Biochemist: The target is a DUF3846 domain-containing protein: MVQGIIIPADNTAPLRASALDSLADYQRAVGGWFEAVDIPDLGVTMYVNEEGLIRDLPYNRRVTFLWRFHVPQARDARLVGDVAVVGLTDSHGETTELPNELRERLLEPGVYRVRSRERGKDQWHEEPIDRNDYVETVIWAALLLEMSPALEVRIESVEDLGEASE

The starting design is a 70-residue minibinder: GLEDEIEDAIDAVEDQIETLYGSYVDVRDAFRDGDDAAFKEHSATNFRNAIDLFLLVDDLQWLLMKRARR

Modelled complex:
Amino acid sequence: MVQGIIIPADNTAPLRASALDSLADYQRAVGGWFEAVDIPDLGVTMYVNEEGLIRDLPYNRRVTFLWRFHVPQARDARLVGDVAVVGLTDSHGETTELPNELRERLLEPGVYRVRSRERGKDQWHEEPIDRNDYVETVIWAALLLEMSPALEVRIESVEDLGEASE
Amino acid sequence: GLEDEIEDAIDAVEDQIETLYGSYVDVRDAFRDGDDAAFKEHSATNFRNAIDLFLLVDDLQWLLMKRARR
């Protein structure tokens, strides 16, 4: 059993923790049979409804941009329906917990900055955005990268005591 | 139906264009007035409005792709 995260397709619904143990737990979370979408750079697997397009499930903007930002090949892809997020499968085929930092970013308020630079340059530039929500920050960062693919784009969390560059 | 959804999405894009123009004017006026606090505040609002426009266009693109699959 793991404590996964549900990202609803309804953009007004908050992300939430959910205990995911049995096959039925995953099926209930996504509303049916599901397929895996890995995001190795985040250390997670997203489970999405495999019939979501046929069943006309609603567009899930948040997971779509989370995927697009971290997987360049997903740039034109769209994910639909409610999504369950867990850690990557280990070498024994067992589901793992999400990385702690990512879990905190998804479930808790924070302060985030988007930084960008041209590839090969040393100087990072802070984009003029200040968000309390990690996923909103990811959406912004993904759109910036899509508009300017030659950039490197990163998201930084801001600690009250440690952030001097604000 | 789908055609109505597309028309609604077009209307939402047009409304957001008007909203974005309004916040641009606020930025411009704050800059011209030398009001640094207002300039910072309105710049953040204008930036958010620009992001919202791109998201509405993304929604419209989804609906158009959905229609093309019919």

Where do they meet?

Structural biologist: The binder's second helix lies across the target's helical residues Phe65, Ile139, Trp140, Leu143 and Met147, with loop residues such as Tyr59 and Pro128 alongside. The target's Arg61, Arg68, Arg78 and Arg131 add positive charge to this hydrophobic surface. All the structures and binding effects here come from computation, not measurement. Each variant is compared with the best design so far, the template.

Biochemist: Binder Ile51 rests against the target's Trp140 and Leu143. What does Ile51→Tyr do to binding?

Structural biologist: Predicted binding becomes stronger, and Tyr51 enters the template. It keeps both partners and adds target Ile139, so the ring probably covers more hydrophobic surface. Elsewhere, binder Asp58 gains a salt bridge to target Arg61 and binder Met65 meets target Arg78, while binder Leu55 leaves Ile139.

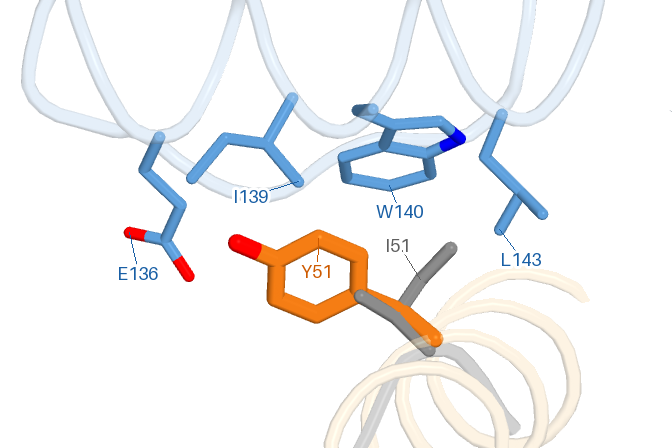
Ile51→Tyr, with the old side chain gray, the new one orange, and target Glu136, Ile139, Trp140 and Leu143 blue. Here and below, any dashes link polar atoms that lie close in one sampled model; only those that persist from model to model count as bonds in the text.

Biochemist: How would you summarise Tyr51→Asn, which replaces the ring lying on target Ile139, Trp140 and Leu143?

Structural biologist: Greatly reduced binding is predicted, and the binder has no reliable placement. A short polar amide is presumably a poor match for those hydrophobic side chains.

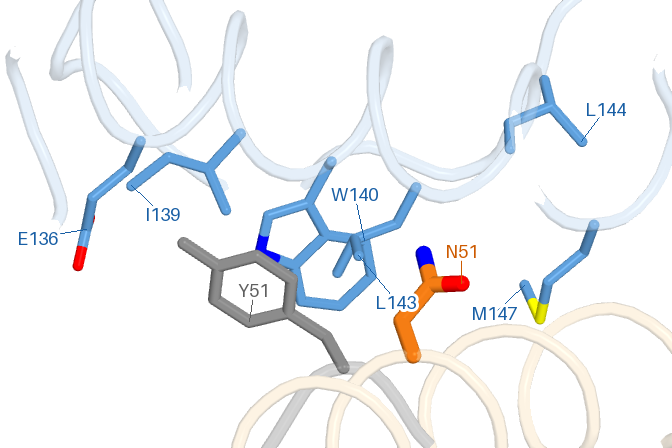
Tyr51→Asn beside target Ile139, Trp140 and Leu143.

Biochemist: Binder Met65 leans on target Arg78. Is complex formation favoured or disfavoured by Met65→Arg?

Structural biologist: Disfavoured, in the prediction. The new arginine sits near Arg78, and binder Arg48 comes close to target Arg131, so repulsion between positive charges is the likely cost.

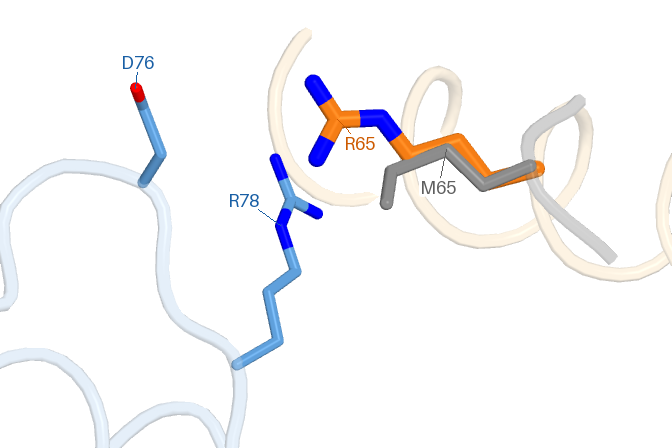
Met65→Arg with target Asp76 and Arg78.

Biochemist: Arg70, in a binder loop, makes no lasting contact with the target. Does Arg70→Lys impair binding?

Structural biologist: No, predicted binding is left about intact. Lysine keeps the charge and likewise finds no steady partner. The template retains Arg70.

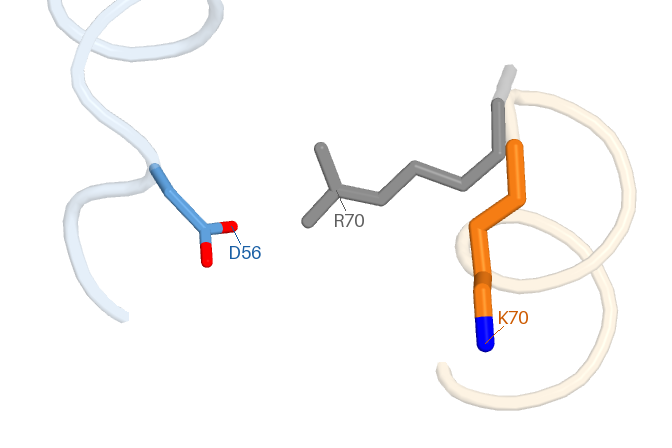
Arg70→Lys with target Asp56.

Biochemist: Binder Leu55 touches target Arg61 and shares a backbone hydrogen bond with it. What follows from Leu55→Met?

Structural biologist: Computed binding is essentially unchanged, so Leu55 stays. Methionine keeps both interactions and reaches target Ile139, while binder Arg48 nears target Arg131. A similarly sized hydrophobic chain seems to serve equally well.

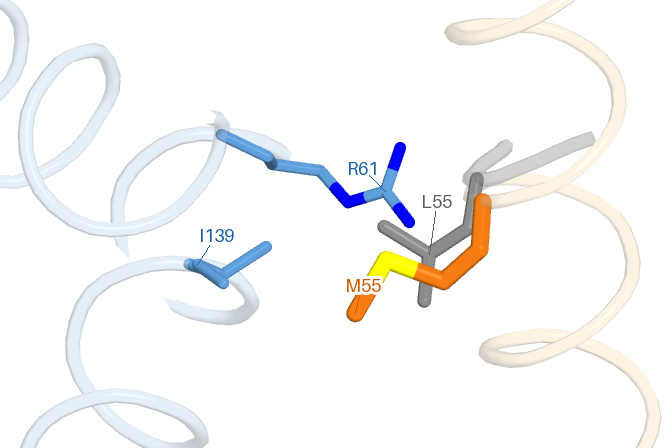
Leu55→Met beside target Arg61 and Ile139.

Biochemist: Back at binder Tyr51, against target Ile139, Trp140 and Leu143, what is the verdict on Tyr51→Gln?

Structural biologist: Sharply reduced binding in the model, with no dependable arrangement of the complex. Glutamine is longer than asparagine yet also fares badly, suggesting that this position needs hydrophobic surface as well as reach.

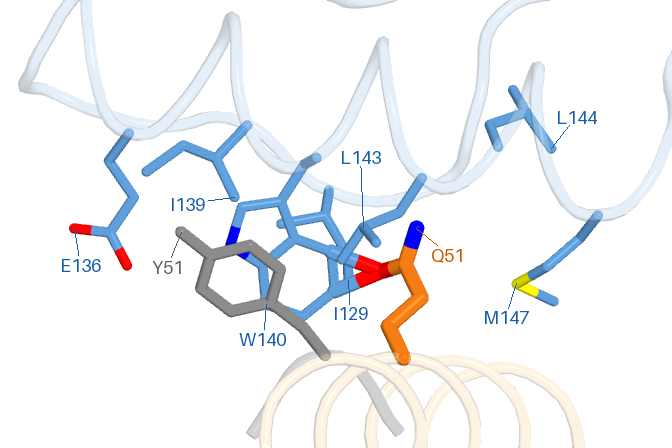
Tyr51→Gln among target Ile139, Trp140, Leu143 and their neighbours.

Biochemist: Binder Phe47 contacts target Pro128, Ile129 and Trp140. Does Phe47→Leu favour or disfavour the complex?

Structural biologist: It is predicted to disfavour it. Leucine holds only Pro128, and binder Asp58 loses its salt bridge to target Arg61. In this template, the smaller side chain apparently cannot span the loop and Trp140.

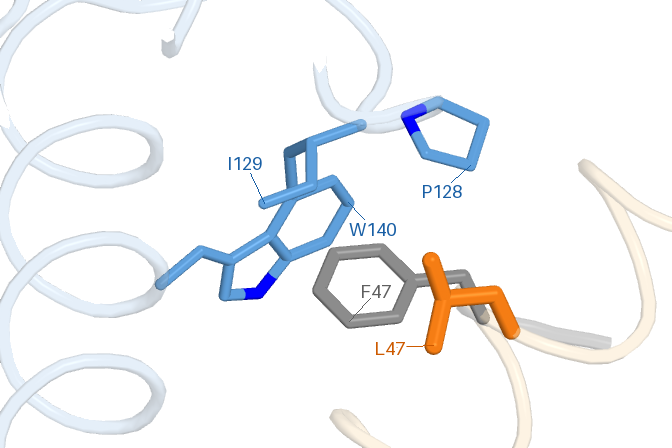
Phe47→Leu with target Pro128, Ile129 and Trp140.

Biochemist: Binder Ala44 only grazes target Pro128. Is binding impaired by Ala44→Val?

Structural biologist: No, it is expected to stay about the same. Valine makes fuller contact with Pro128, but that brings no evident benefit, and the template keeps alanine.

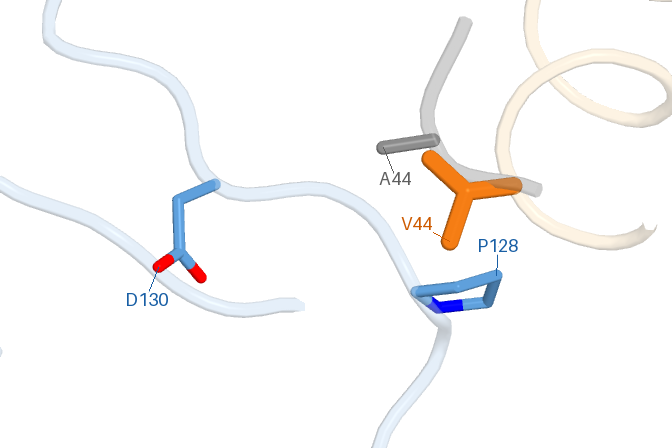
Ala44→Val near target Pro128 and Asp130.

Biochemist: What is the consequence of Leu55→Ala, shortening the binder side chain that lies along target Arg61?

Structural biologist: Predicted binding becomes far weaker, and the binder cannot be positioned with confidence. Since methionine is tolerated, the likely problem is lost hydrophobic bulk.

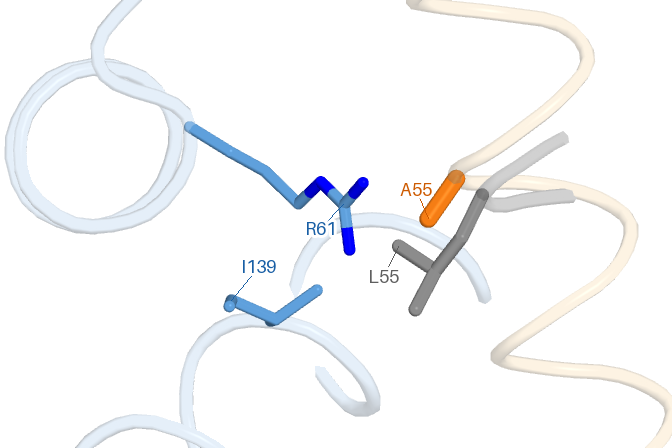
Leu55→Ala with target Arg61 and Ile139.

Biochemist: Binder Asp58 hydrogen-bonds to target Tyr59, touches it and Phe65, and forms salt bridges with Arg61 and Arg78. Binder Asp59 also pairs with Arg61. Can you sum up Asp58→Ala with Asp59→Leu?

Structural biologist: Much reduced binding is computed, without a trustworthy structure of the complex. Removing both carboxylates probably leaves the target's arginines without partners, though the cost of each substitution cannot be separated.

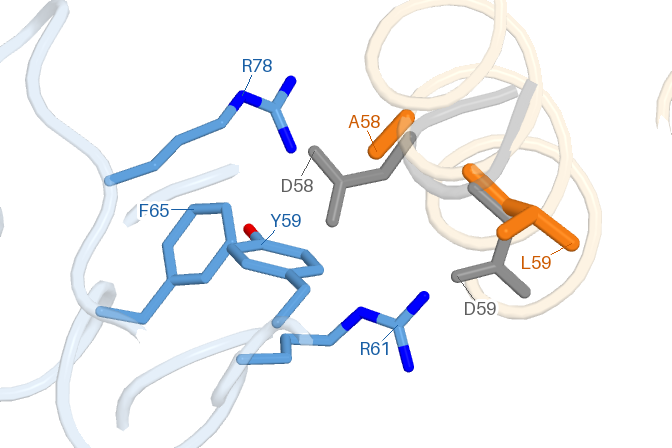
Asp58→Ala and Asp59→Leu laid onto the earlier design's pose, with target Tyr59, Arg61, Phe65 and Arg78.

Biochemist: Suppose Asp58→Ala, at that same polar cluster, comes with Phe47→Thr, replacing the ring on target Pro128, Ile129 and Trp140. Is association favoured or disfavoured?

Structural biologist: Strongly disfavoured in the prediction, again with no clear placement. Aromatic packing and charge pairing are presumably lost together, and either could dominate.

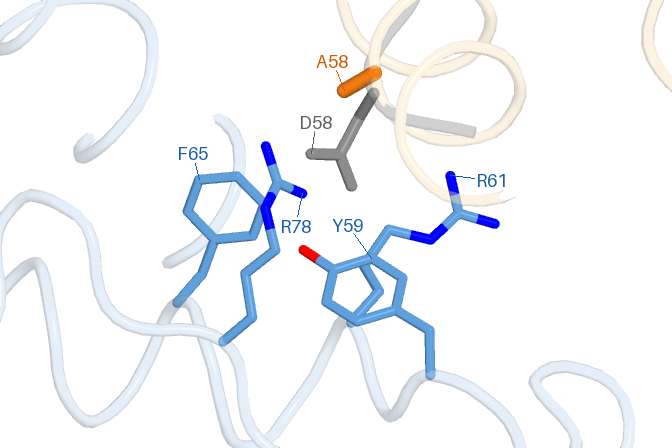
Asp58→Ala with target Tyr59, Arg61, Phe65 and Arg78.

Biochemist: Binder Leu55 and Met65 lie against target Arg61 and Arg78, respectively. Does Leu55→Trp with Met65→Gln impair binding?

Structural biologist: Yes, modelled binding is impaired. Tryptophan still touches Arg61 but lacks the backbone hydrogen bond, while glutamine hydrogen-bonds to Arg78. The bulky indole may fit poorly, but neither substitution appears alone.

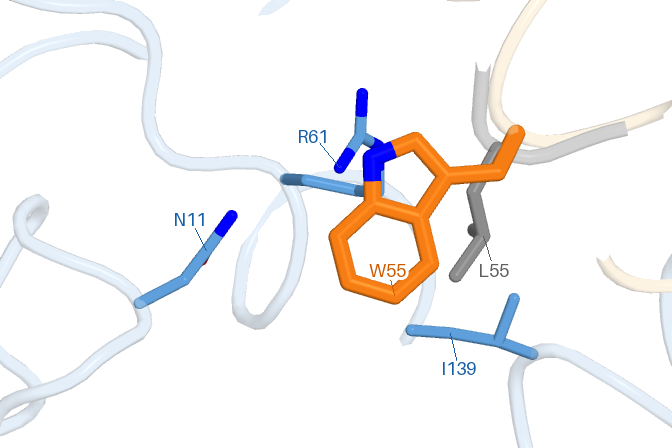
Leu55→Trp with target Asn11, Arg61 and Ile139.

Biochemist: Binder Phe54 sits against target Leu143. What happens to binding with Phe54→Gly?

Structural biologist: It is predicted to become far stronger, and Gly54 joins the template. Glycine hardly reaches Leu143, but binder Ser43 now meets target Pro128, and binder Ala50 meets target Trp140. Glycine usually destabilises helices, so the gain may come from removing a ring that hinders the helix from settling against the target.

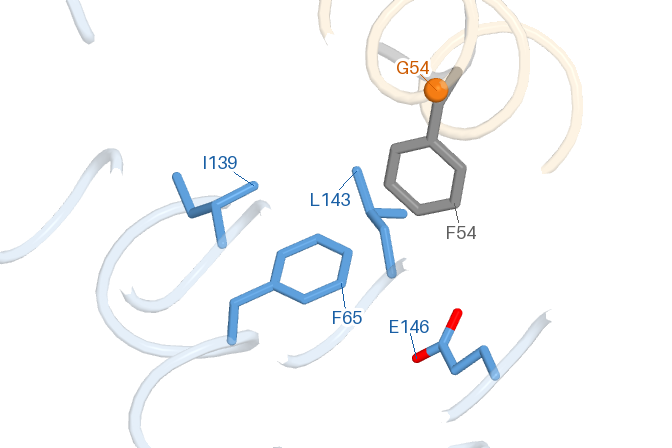
Phe54→Gly with target Phe65, Ile139, Leu143 and Glu146.

Biochemist: Now binder Phe47 touches target Glu127, Pro128 and Trp140, and binder Tyr51 touches target Glu136, Ile139 and Trp140. How would you summarise Phe47→Leu with Tyr51→Ile?

Structural biologist: Enhanced binding is predicted, and both are carried forward. Leu47 contacts Pro128, while Ile51 fits against target Trp140, Leu143 and Leu144. Binder Ala44 and Arg48 also settle on Pro128, with Arg48 hydrogen-bonding to its backbone. The recent Ser43 and Ala50 contacts disappear, as does the bridge from binder Asp58 to target Arg61.

Both substitutions run against the preferences seen with Phe54 present. Perhaps Gly54 permits a seating that suits smaller side chains, or the two help each other; neither can take the credit alone.

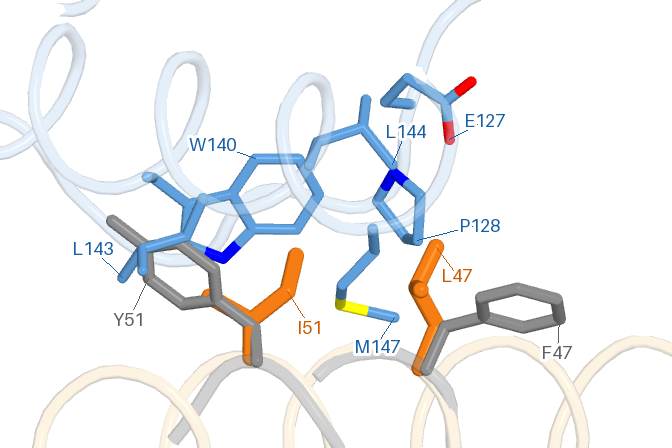
Tyr51→Ile and Phe47→Leu, with the old binder laid onto the new pose, beside target Pro128, Trp140, Leu143 and Leu144.

Biochemist: Binder Leu55 now nestles among target Arg61, Phe65, Ile139 and Leu143. Is the complex favoured or disfavoured by Leu55→Lys?

Structural biologist: Heavily disfavoured, by the computation. Lysine still touches Arg61 and Leu143 and forms a salt bridge with target Glu136, but its charge lies near target Arg61 and Arg131. Repulsion and lost hydrophobic packing probably outweigh the new bridge.

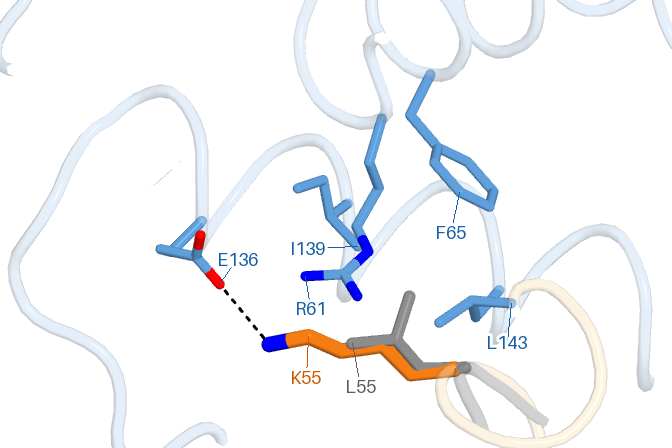
Leu55→Lys among target Arg61, Phe65, Glu136, Ile139 and Leu143.

Biochemist: Binder Ala50 just brushes target Met147, and binder Ile51 rests on target Trp140, Leu143 and Leu144. Does Ala50→Pro with Ile51→Met impair binding?

Structural biologist: Yes, predicted binding is severely impaired. Both new residues contact Met147, and methionine keeps isoleucine's partners. However, binder Arg48 loses its packing against target Pro128 and Asp130, and binder Asp52 loses a salt bridge to target Arg131. Proline may distort the helix, although methionine's share is unknown.

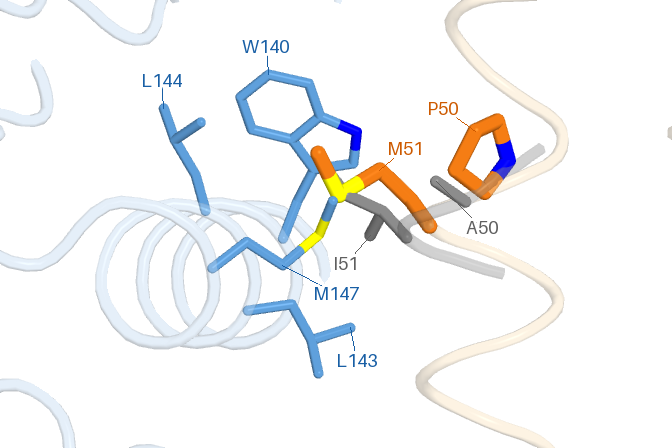
Ile51→Met and Ala50→Pro with target Trp140, Leu143, Leu144 and Met147.

Biochemist: What effect does Leu55→Ala have in this template, where the leucine contacts target Arg61, Phe65, Ile139 and Leu143?

Structural biologist: Modelled binding again becomes far weaker. Alanine only skims Arg61 and Leu143, probably leaving a gap that a new contact between binder Ile51 and target Met147 cannot offset.

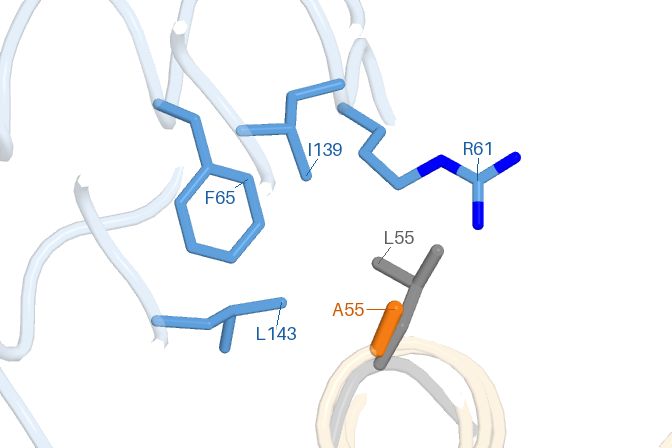
Leu55→Ala with target Arg61, Phe65, Ile139 and Leu143.

Biochemist: Binder Arg48 hydrogen-bonds to the backbone of target Pro128 and lies against it and Asp130. Binder Asp58 engages target Tyr59 and Phe65, with salt bridges to Arg68 and Arg78. What is your summary of Arg48→Asn with Asp58→Tyr?

Structural biologist: Greatly reduced binding is expected. Asparagine keeps the backbone bond and adds packing and a hydrogen bond with target Trp140. Tyrosine touches target Phe65, Arg68 and Leu143 and hydrogen-bonds to Arg68 and Glu146, while binder Leu55 loses Phe65. The missing salt bridges are a plausible cause, though the substitution at 48 may contribute.

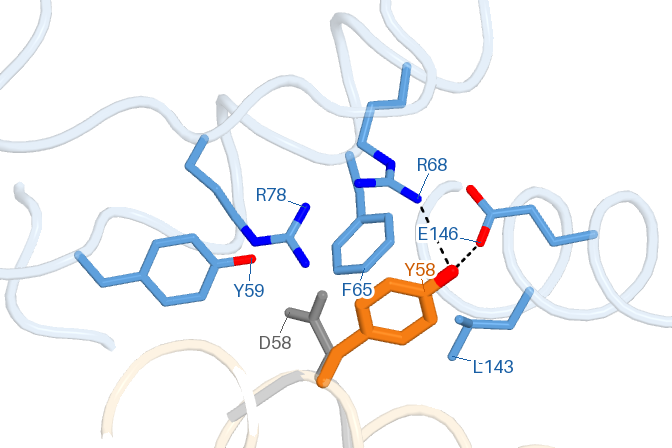
Asp58→Tyr with target Tyr59, Phe65, Arg68, Arg78, Leu143 and Glu146.

Biochemist: Binder Gln61 makes only glancing contact with target Arg78. Does Gln61→Tyr favour or disfavour complex formation?

Structural biologist: It disfavours it in the prediction. The ring lies against Arg78 and binder Ile51 gains target Met147, but binder Asp58 loses its packing with target Tyr59. The added bulk may disturb that neighbouring polar cluster.

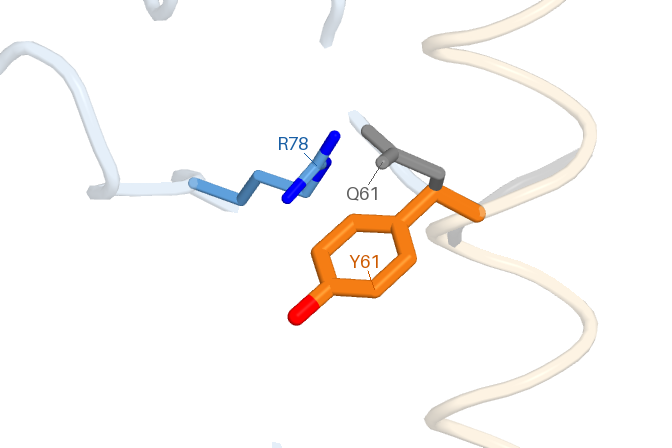
Gln61→Tyr beside target Arg78.

Biochemist: Which design ranks best overall?

Structural biologist: The one carrying Phe47→Leu and Phe54→Gly, with position 51 back at isoleucine: GLEDEIEDAIDAVEDQIETLYGSYVDVRDAFRDGDDAAFKEHSATNLRNAIDLGLLVDDLQWLLMKRARR

It is predicted to bind far better than the starting design, and its interface is modelled with confidence.

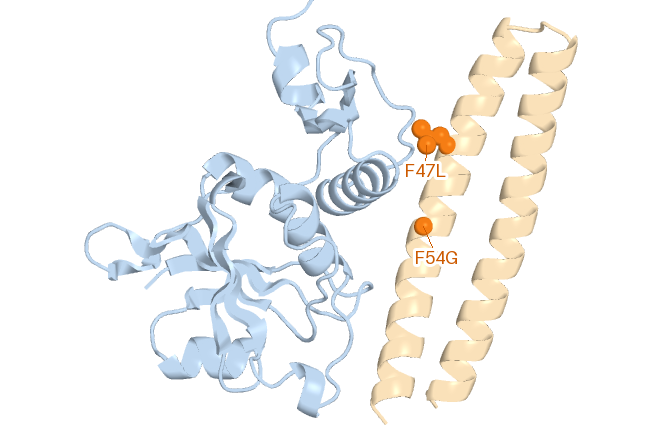
The whole final complex, with the target pale blue, the binder pale orange, and side chains that differ from the start as orange spheres.

Biochemist: So what does this target want from a binder?

Structural biologist: The predictions favour a helix with a hydrophobic centre and acidic residues facing the target's arginines. Binder position 51 needs hydrophobic surface against target Trp140 and Leu143, with isoleucine or tyrosine preferred according to its neighbours. Position 55 suits leucine, or methionine in the template where it appears. Binder Asp52 pairs with target Arg131, Asp58 with target Arg68 and Arg78, and Asp59 with target Arg61, although support for these acids comes only from contacts and combined substitutions.

At one end, binder Ala44, Leu47 and Arg48 gather around target Pro128. At the other, binder Trp62, never varied, contacts target Leu53, Tyr59, Arg78 and Val80. Between them, glycine is strongly favoured over phenylalanine at binder position 54.

On the binder, the predictions argue against polar amides at 51, alanine or lysine at 55, tyrosine at 61 and arginine at 65, and less directly against proline within the helix or removal of Asp58. They favour side chains sized to fit together, since an added contact often brings no gain.